Designing an antibody Fv against a Deinococcus organic radical-activating protein

The binder covers a pair of helical stretches on the target, along with neighboring loops and the edge of a strand. The target is an organic radical-activating protein from Deinococcus, possibly just one domain of it. Every structure and binding effect described here is a computational prediction, not a measurement.

Target: MGAEELAYVVAQDSPEGAFVVITGGEPILFDLGPLVDLLHGLRRRVHIETSGIAPLRGAVDWVTLSPKPFGQWPTPAVVAHADEVKIIVHVPQDIQAGLDTLDGLRDDAVIWLHPEWSKARDRDNGVLNAITEAVKLNPRLRAGYQMHKLYRADELDQHSDKRHIPLGGNPRLGF

Starting design: VH: EVQLVESGGGLIQPGGSLRLSCVVSGFTSSYYIISWIRQAPGKGLEWVSVILSSILQQYADSVKGRFTISRDSSQNTLYLQMNSLRAEDTAVYYCARDRRSLDAWGQGTLVTVSS VL: DIQMTQSPSPLSASVGDRVTITCQASQDVSYFLNWYQQKPGKAPKLLIHDAKKLQAGVPSRFSGSGSGTDFTFTISSLQPEDIATYYCQQAEIYPVTFGGGTKVEIK

Structure prediction before any mutation:
């Protein structure tokens, strides 16, 4: 699906002024410039979620960085651009490993620690306690959940019409 | 370099019709959104219309039902068909690329509506 | 429709002066506010987009700030070539709307 087709699908499914979240696969492997320019002309705000492994191409409005500390680290340029960070915690060691990837992060960027969904669902005390202690020791860190998986909160926000645009990602579950 | 060139302005009587053209060149993508902006002599800027796709256009209330924006993609040309013209439509008409900002403008074409 | 109120108009200042122009929107436009410069007989030129982001090639003496409903455009040291009319424009929603303009004159 080309950028023009995708932009008009978004325009059909959302009001002017809504924001659109580009997710799935790794969106910054593509040149997002044409899609973002069209969405901006359609008066949509453009957010991305990315692991930061490539140069960001496209004038997006918000960058959520989800680093992969045991894979390819985010580039310094994307770390510097990040407006928000989400560290998914499968084991307690993931907290510091994720933080280690963030050299150059802006002081006003918020860092969320999210338990991996199965760890949150099963109330894994090792992971949940590690997050709680990290938040107590460092006021920069926030505890969070993957809200869309628990409550589908992004679909319940009546003043923000979020759209998820998967680009070459996992098509499972229709994202 | 992105360029936009308007043409088709002139003197017309009230109630008449006129078609403006906007020829575009230098775009690196085949996807672009163009707005028409007008400026009455000695006055400020007023947005007139935008073409978002072949089937999706928007218009200022002051021109709805009288003006029609269209695009001929084979010639990289946009048109503004202006019908039932009124004296208050007298203005320089610009076309501009719209990427949430109007970052490239044509030179403008003058439309004068006078008896 | 979102009304844009721009002041002052007109404005007279000396070369080297700091010039400040304000723009108020009738409702929240977030940071989607642009500033244009128009010289006599010419098309407008985009200087600043998204409240504070300078276009490429625009001198650093131009700046913008603000969000929501209140925005400011500043020329830190007025130059003779800055004689022009300046417009703010909200880009939050169609119809996009412009301020009434501020004509800046030397002396």
């Amino acid at each position: 699906m080309g950028a023009e087709e995708l932009a008009y699908v978004v325009a059909q499914d959302s009001p002017e002024g809504a924001f659109v979240v580009i997710t799935g696969g790794e969106p910054i492997l593509f040149d997002l410039g044409p899609l973002v320019d069209l969405l901006h002309g359609l008066r949509r705000r453009v957010h991305i979620e990315t692991s930061g492994i490539a140069p960001l191409r496209g004038a997006v409005d918000w960058v959520t960085l989800s680093p992969k500390p045991f894979g390819q680290w985010p580039t310094p340029a994307v770390v510097a651009h990040a407006d928000e960070v989400k560290i998914i915690v499968h084991v307690p060691q993931d907290i510091q490993a994720g933080l280690d990837t963030l050299d150059g992060l802006r002081d006003d960027a918020v860092i969320w620690l999210h338990p991996e969904w199965s760890k949150a669902r099963d109330r894994d005390n090792g992971v949940l306690n590690a997050i709680t202690e990290a938040v107590k020791l460092n006021p920069r860190l926030r505890a969070g959940y993957q809200m869309h998986k628990l409550y589908r909160a992004d679909e319940l926000d009546q003043h923000s019409d979020k759209r998820h645009i998967p680009l070459g990602g996992n098509p499972r579950l229709g994202f | 370099e992105v360029q936009l060139v308007e043409s088709g302005g002139g003197l017309i009587q009230p109630g008449g019709s006129l078609r403006l053209s906007c020829v575009v060149s230098g775009f690196t993508s085949s996807y672009y959104i163009i707005s028409w902006i007008r400026q009455a002599p000695g006055k400020g800027l007023e947005w007139v219309s935008v073409i978002l796709s072949s089937i999706l256009q928007q218009y200022a209330d002051s021109v709805k039902g009288r003006f029609t924006i269209s695009r001929d993609s084979s010639q990289n040309t946009l048109y503004l068909q202006m019908n039932s013209l009124r004296a208050e439509d007298t203005a320089v008409y610009y076309c501009a690329r719209d990427r949430r900002s109007l970052d490239a403008w044509g030179q403008g074409t003058l439309v004068t509506v006078s008896s | 429709d979102i009304q844009m109120t721009q002041s002052p108009s007109p404005l007279s200042a000396s070369v080297g002066d700091r010039v400040t122009i304000t723009c108020q929107a009738s409702q929240d436009v977030s940071y989607f506010l642009n500033w244009y410069q128009q010289k006599p007989g010419k098309a407008p030129k985009l200087l600043i987009h998204d409240a504070k982001k300078l276009q490429a090639g625009v001198p650093s003496r131009f700046s913008g700030s603000g969000s929501g409903t209140d925005f400011t455009f500043t020329i830190s040291s007025l130059q003779p070539e800055d004689i022009a009319t300046y417009y703010c424009q909200q880009a939050e929603i169609y119809p996009v709307t412009f301020g009434g303009g501020t004509k800046v004159e030397i002396k």

Binder residues are marked VH or VL and numbered sequentially along each chain; unmarked residues belong to the target.

Is the VL Y94G variant predicted to hold onto the target as well as the starting design does?

Result: No, it is predicted to hold on far less well. In CDR-L3, the tyrosine packs against E16 and R43 and hydrogen-bonds to E16, R43 and the backbone of G41. With glycine, no reliable binding arrangement emerges, probably because the side chain bridging these residues is gone.

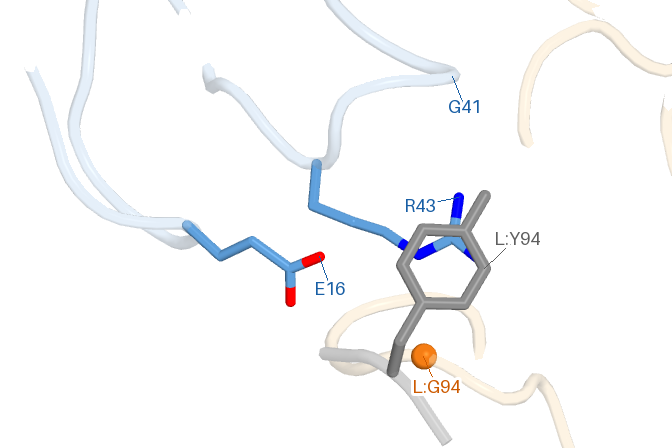
VL Y94G near target E16, G41 and R43, with the old side chain gray, the new one orange and target residues blue. Only one of the repeated predictions is pictured each time, with dashes for its possible hydrogen bonds; a bond that most other predictions lack is treated as absent in the text.

Would swapping the starting design for the VH R100T variant improve predicted binding?

Result: No, it is a large setback. This CDR-H3 arginine packs against H40, hydrogen-bonds to it and forms a salt bridge with D61. Short, neutral threonine presumably cannot do the same, and the variant has no dependable placement on the target.

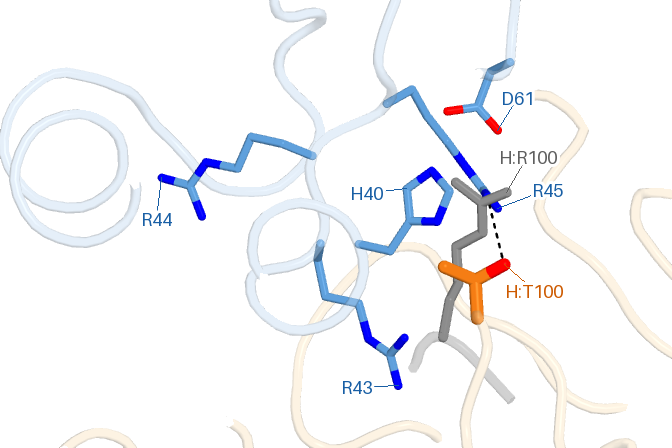
VH R100T with target H40, R43, R44, R45 and D61.

Could VH S53N boost binding?

Result: Yes, binding is predicted to improve. The CDR-H2 serine rests against Y8, whereas asparagine's longer amide side chain hydrogen-bonds to E4. VH L56 gains packing on Y8 and A11, and VH I33 on L42. Meanwhile VH Y31 leaves A3, VH L52 leaves L42, and VL Y94 loses its hydrogen bond to R43. The benefit may come from this resettling as much as from the new bond. VH S53N is carried forward.

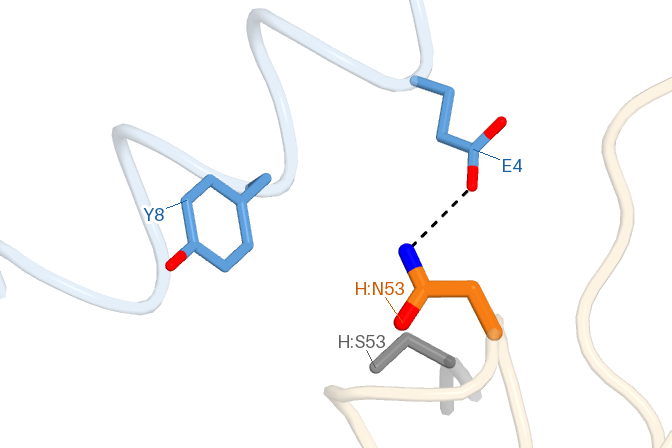
VH S53N with target E4 and Y8.

True or false: the VH L56D variant and the best design so far are expected to bind about equally?

Result: False; the variant is predicted to bind far worse. This CDR-H2 leucine lies against Y8, A11 and L42, a largely nonpolar patch. Burying aspartate's charge there would be costly, which may explain why no convincing complex forms.

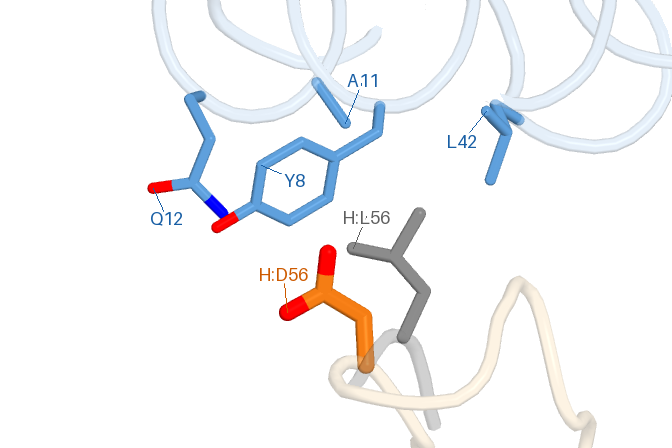
VH L56D laid onto the earlier design's pose, with target Y8, A11, Q12 and L42.

Does the VL Y94R variant hold on as well as the best design so far?

Result: No, its predicted grip is weaker. Arginine keeps the tyrosine's packing and its hydrogen bonds to E16 and G41, and adds a salt bridge with E16. However, it brings positive charge close to R43, and VH L56 loses contact with A11. Repulsion plausibly outweighs the new attraction.

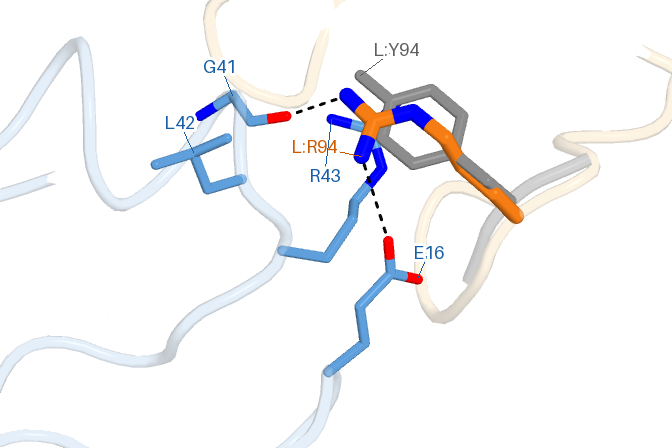
VL Y94R with target E16, G41, L42 and R43.

Would adopting VL F32Y improve on the best design so far?

Result: No, it is predicted to be a lateral change. Either ring packs against R45 from CDR-L1, and the added hydroxyl finds no partner on the target. Phenylalanine stays.

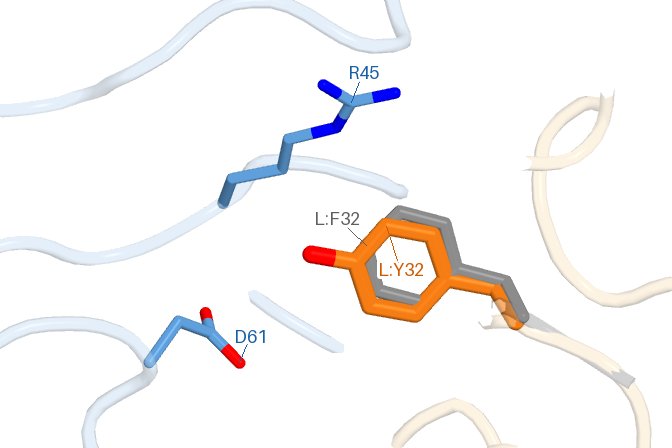
VL F32Y with target R45 and D61.

Could VH D98E strengthen binding?

Result: No, predicted binding drops sharply. The CDR-H3 aspartate forms a salt bridge with R43. Glutamate keeps the charge, yet the variant finds no trustworthy fit, suggesting that the site cannot accommodate the extra length.

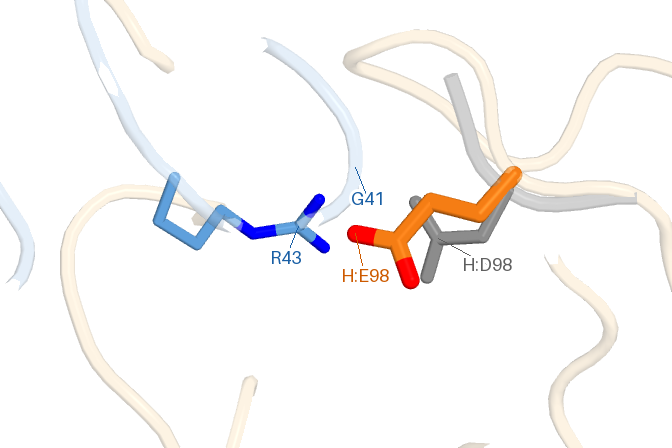
VH D98E laid onto the earlier design's pose, with target G41 and R43.

True or false: the VH R100W variant binds about as well as the best design so far?

Result: False; its computed binding is far worse. Tryptophan offers ample packing surface, but it is rigid and cannot replace arginine's salt bridge with D61. No credible complex emerges, as with threonine, so bulk alone seems insufficient beside H40.

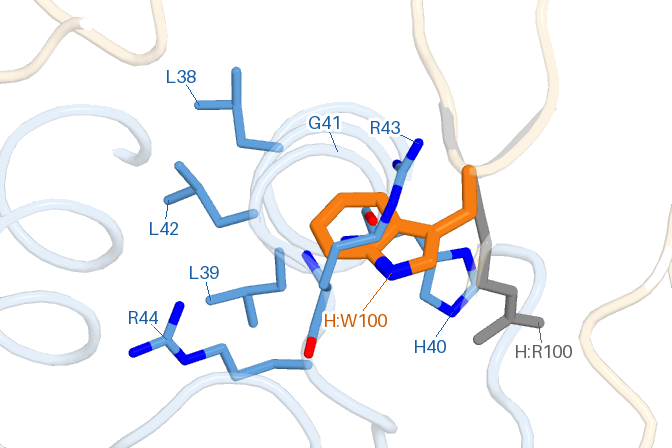
VH R100W laid onto the earlier design's pose, with the target stretch from L38 to R44.

Does the VH D98H variant keep its hold on the target?

Result: No, it is predicted to hold on much less well. The salt bridge with R43 disappears, and histidine only grazes G41 and R43. The binder shifts, and VH L56 comes away from L42. Together with the glutamate result, this suggests that both negative charge and small size matter here.

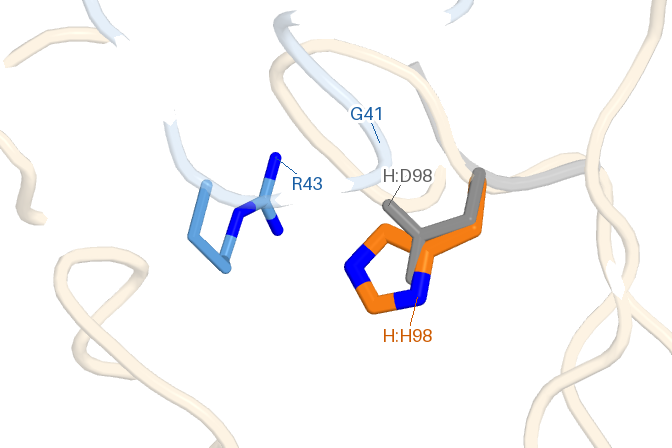
VH D98H with target G41 and R43.

Would the VL Y94L variant be a step up from the best design so far?

Result: No, it is a predicted setback. Leucine preserves packing on E16 and R43 and the backbone hydrogen bond to E16, but loses the bond to G41. VH Q58 also loses its hydrogen bond to E16. Filling the space apparently does only part of tyrosine's job, which would explain why leucine and arginine cost less than glycine.

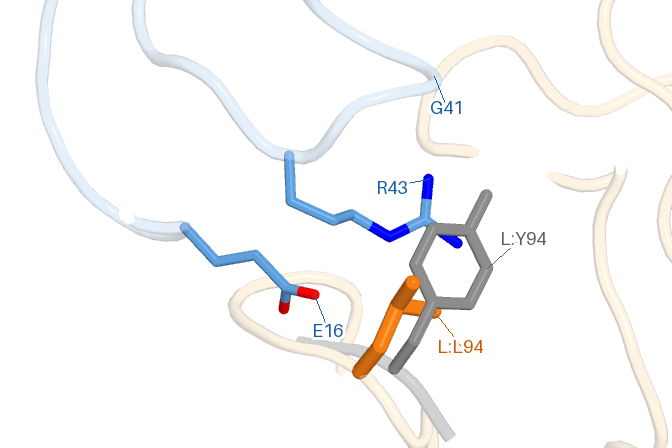
VL Y94L with target E16, G41 and R43.

Could VH R99Y tighten binding?

Result: No, binding is expected to fall steeply. This CDR-H3 arginine lies against D37 and forms a salt bridge with it. With tyrosine, the binder's placement becomes uncertain, probably because a neutral ring cannot supply that charge pairing.

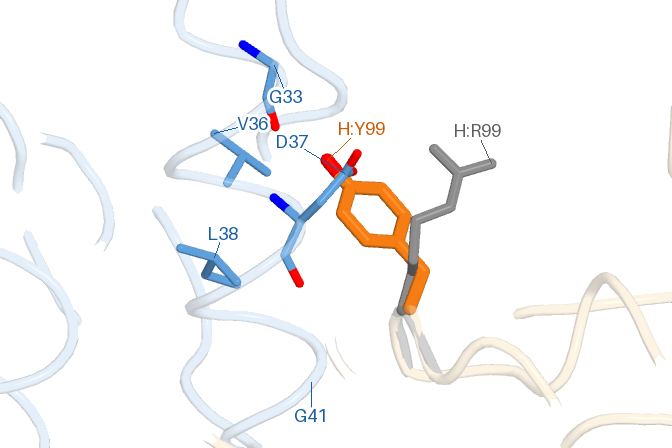
VH R99Y laid onto the earlier design's pose, with target G33, V36, D37, L38 and G41.

True or false: VH R100T, now combined with VH S53N, binds about as well as the best design so far?

Result: False; predicted binding is again far worse, with no reliable arrangement. The CDR-H2 improvement does not appear to compensate for losing arginine's contacts with H40 and D61.

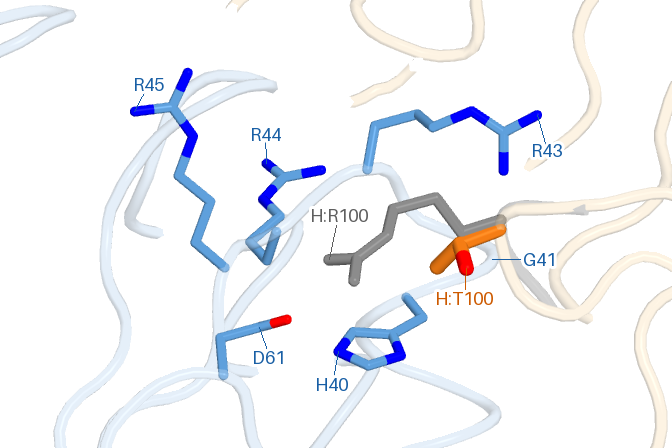
VH R100T laid onto the earlier design's pose, with target H40, G41, R43, R44, R45 and D61.

Does the VH I33L variant hold on as well as the best design so far?

Result: Yes, and it is predicted to hold on even better. In CDR-H1, isoleucine packs on L38, G41 and L42; leucine keeps G41 and L42 but leaves L38. VH Y31 trades E4 for A3 and P34, and VH Y32 gains a hydrogen bond to D37. VH N53 loses its bond to E4, and VH L56 leaves Y8. Leucine's different branching may let the loop sit more favorably. VH I33L is carried forward.

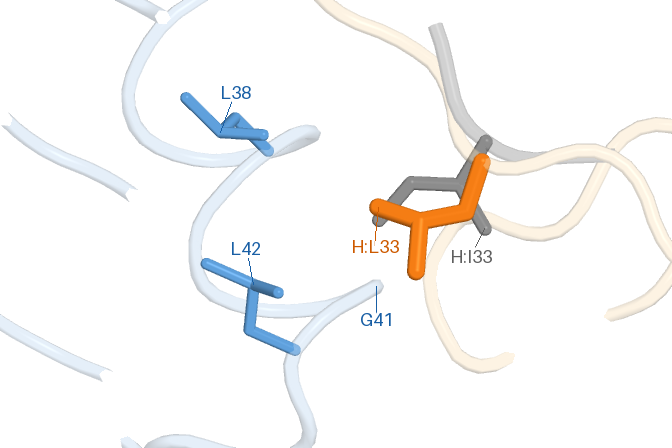
VH I33L with target L38, G41 and L42.

Would switching to the VH I55F variant improve predicted binding?

Result: No, it comes out about level. The CDR-H2 isoleucine packs against Y8, while phenylalanine makes no lasting contact with the target. That packing seems to contribute little, and isoleucine stays.

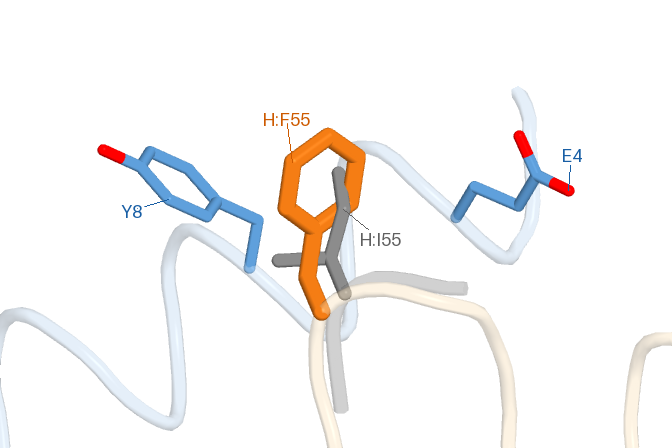
VH I55F with target E4 and Y8.

The best design overall carries VH S53N and VH I33L. It is predicted to bind far better than the starting design, although confidence in its modelled interface is moderate.

Final design: VH: EVQLVESGGGLIQPGGSLRLSCVVSGFTSSYYLISWIRQAPGKGLEWVSVILNSILQQYADSVKGRFTISRDSSQNTLYLQMNSLRAEDTAVYYCARDRRSLDAWGQGTLVTVSS VL: DIQMTQSPSPLSASVGDRVTITCQASQDVSYFLNWYQQKPGKAPKLLIHDAKKLQAGVPSRFSGSGSGTDFTFTISSLQPEDIATYYCQQAEIYPVTFGGGTKVEIK

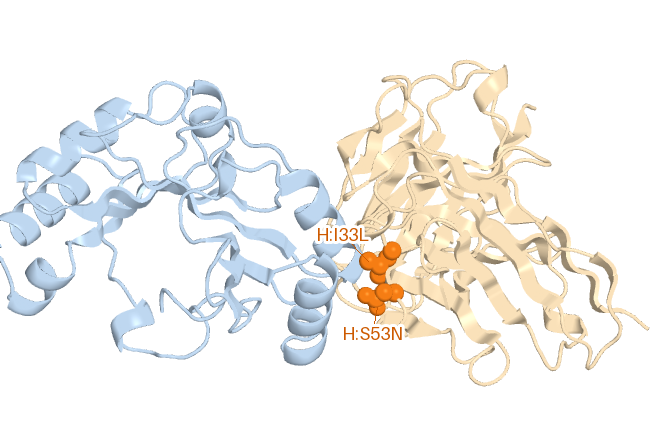
The final complex, target pale blue and binder pale orange, with side chains that differ from the start as orange spheres.

For this target, the predictions favor a precisely matched, charged CDR-H3: aspartate at VH 98 for R43, arginine at VH 99 for D37, and arginine at VH 100 for H40 and D61. They favor tyrosine at VL 94, where it both packs and hydrogen-bonds among E16, G41 and R43. Against the helices they prefer leucine at VH 33 and VH 56, and asparagine over serine at VH 53, although its bond to E4 does not persist. VL 32 accepts phenylalanine or tyrosine, and VH 55 isoleucine or phenylalanine. They disfavor neutralizing the CDR-H3 charges, lengthening VH D98, putting negative charge at VH 56, and making VL 94 smaller or positively charged.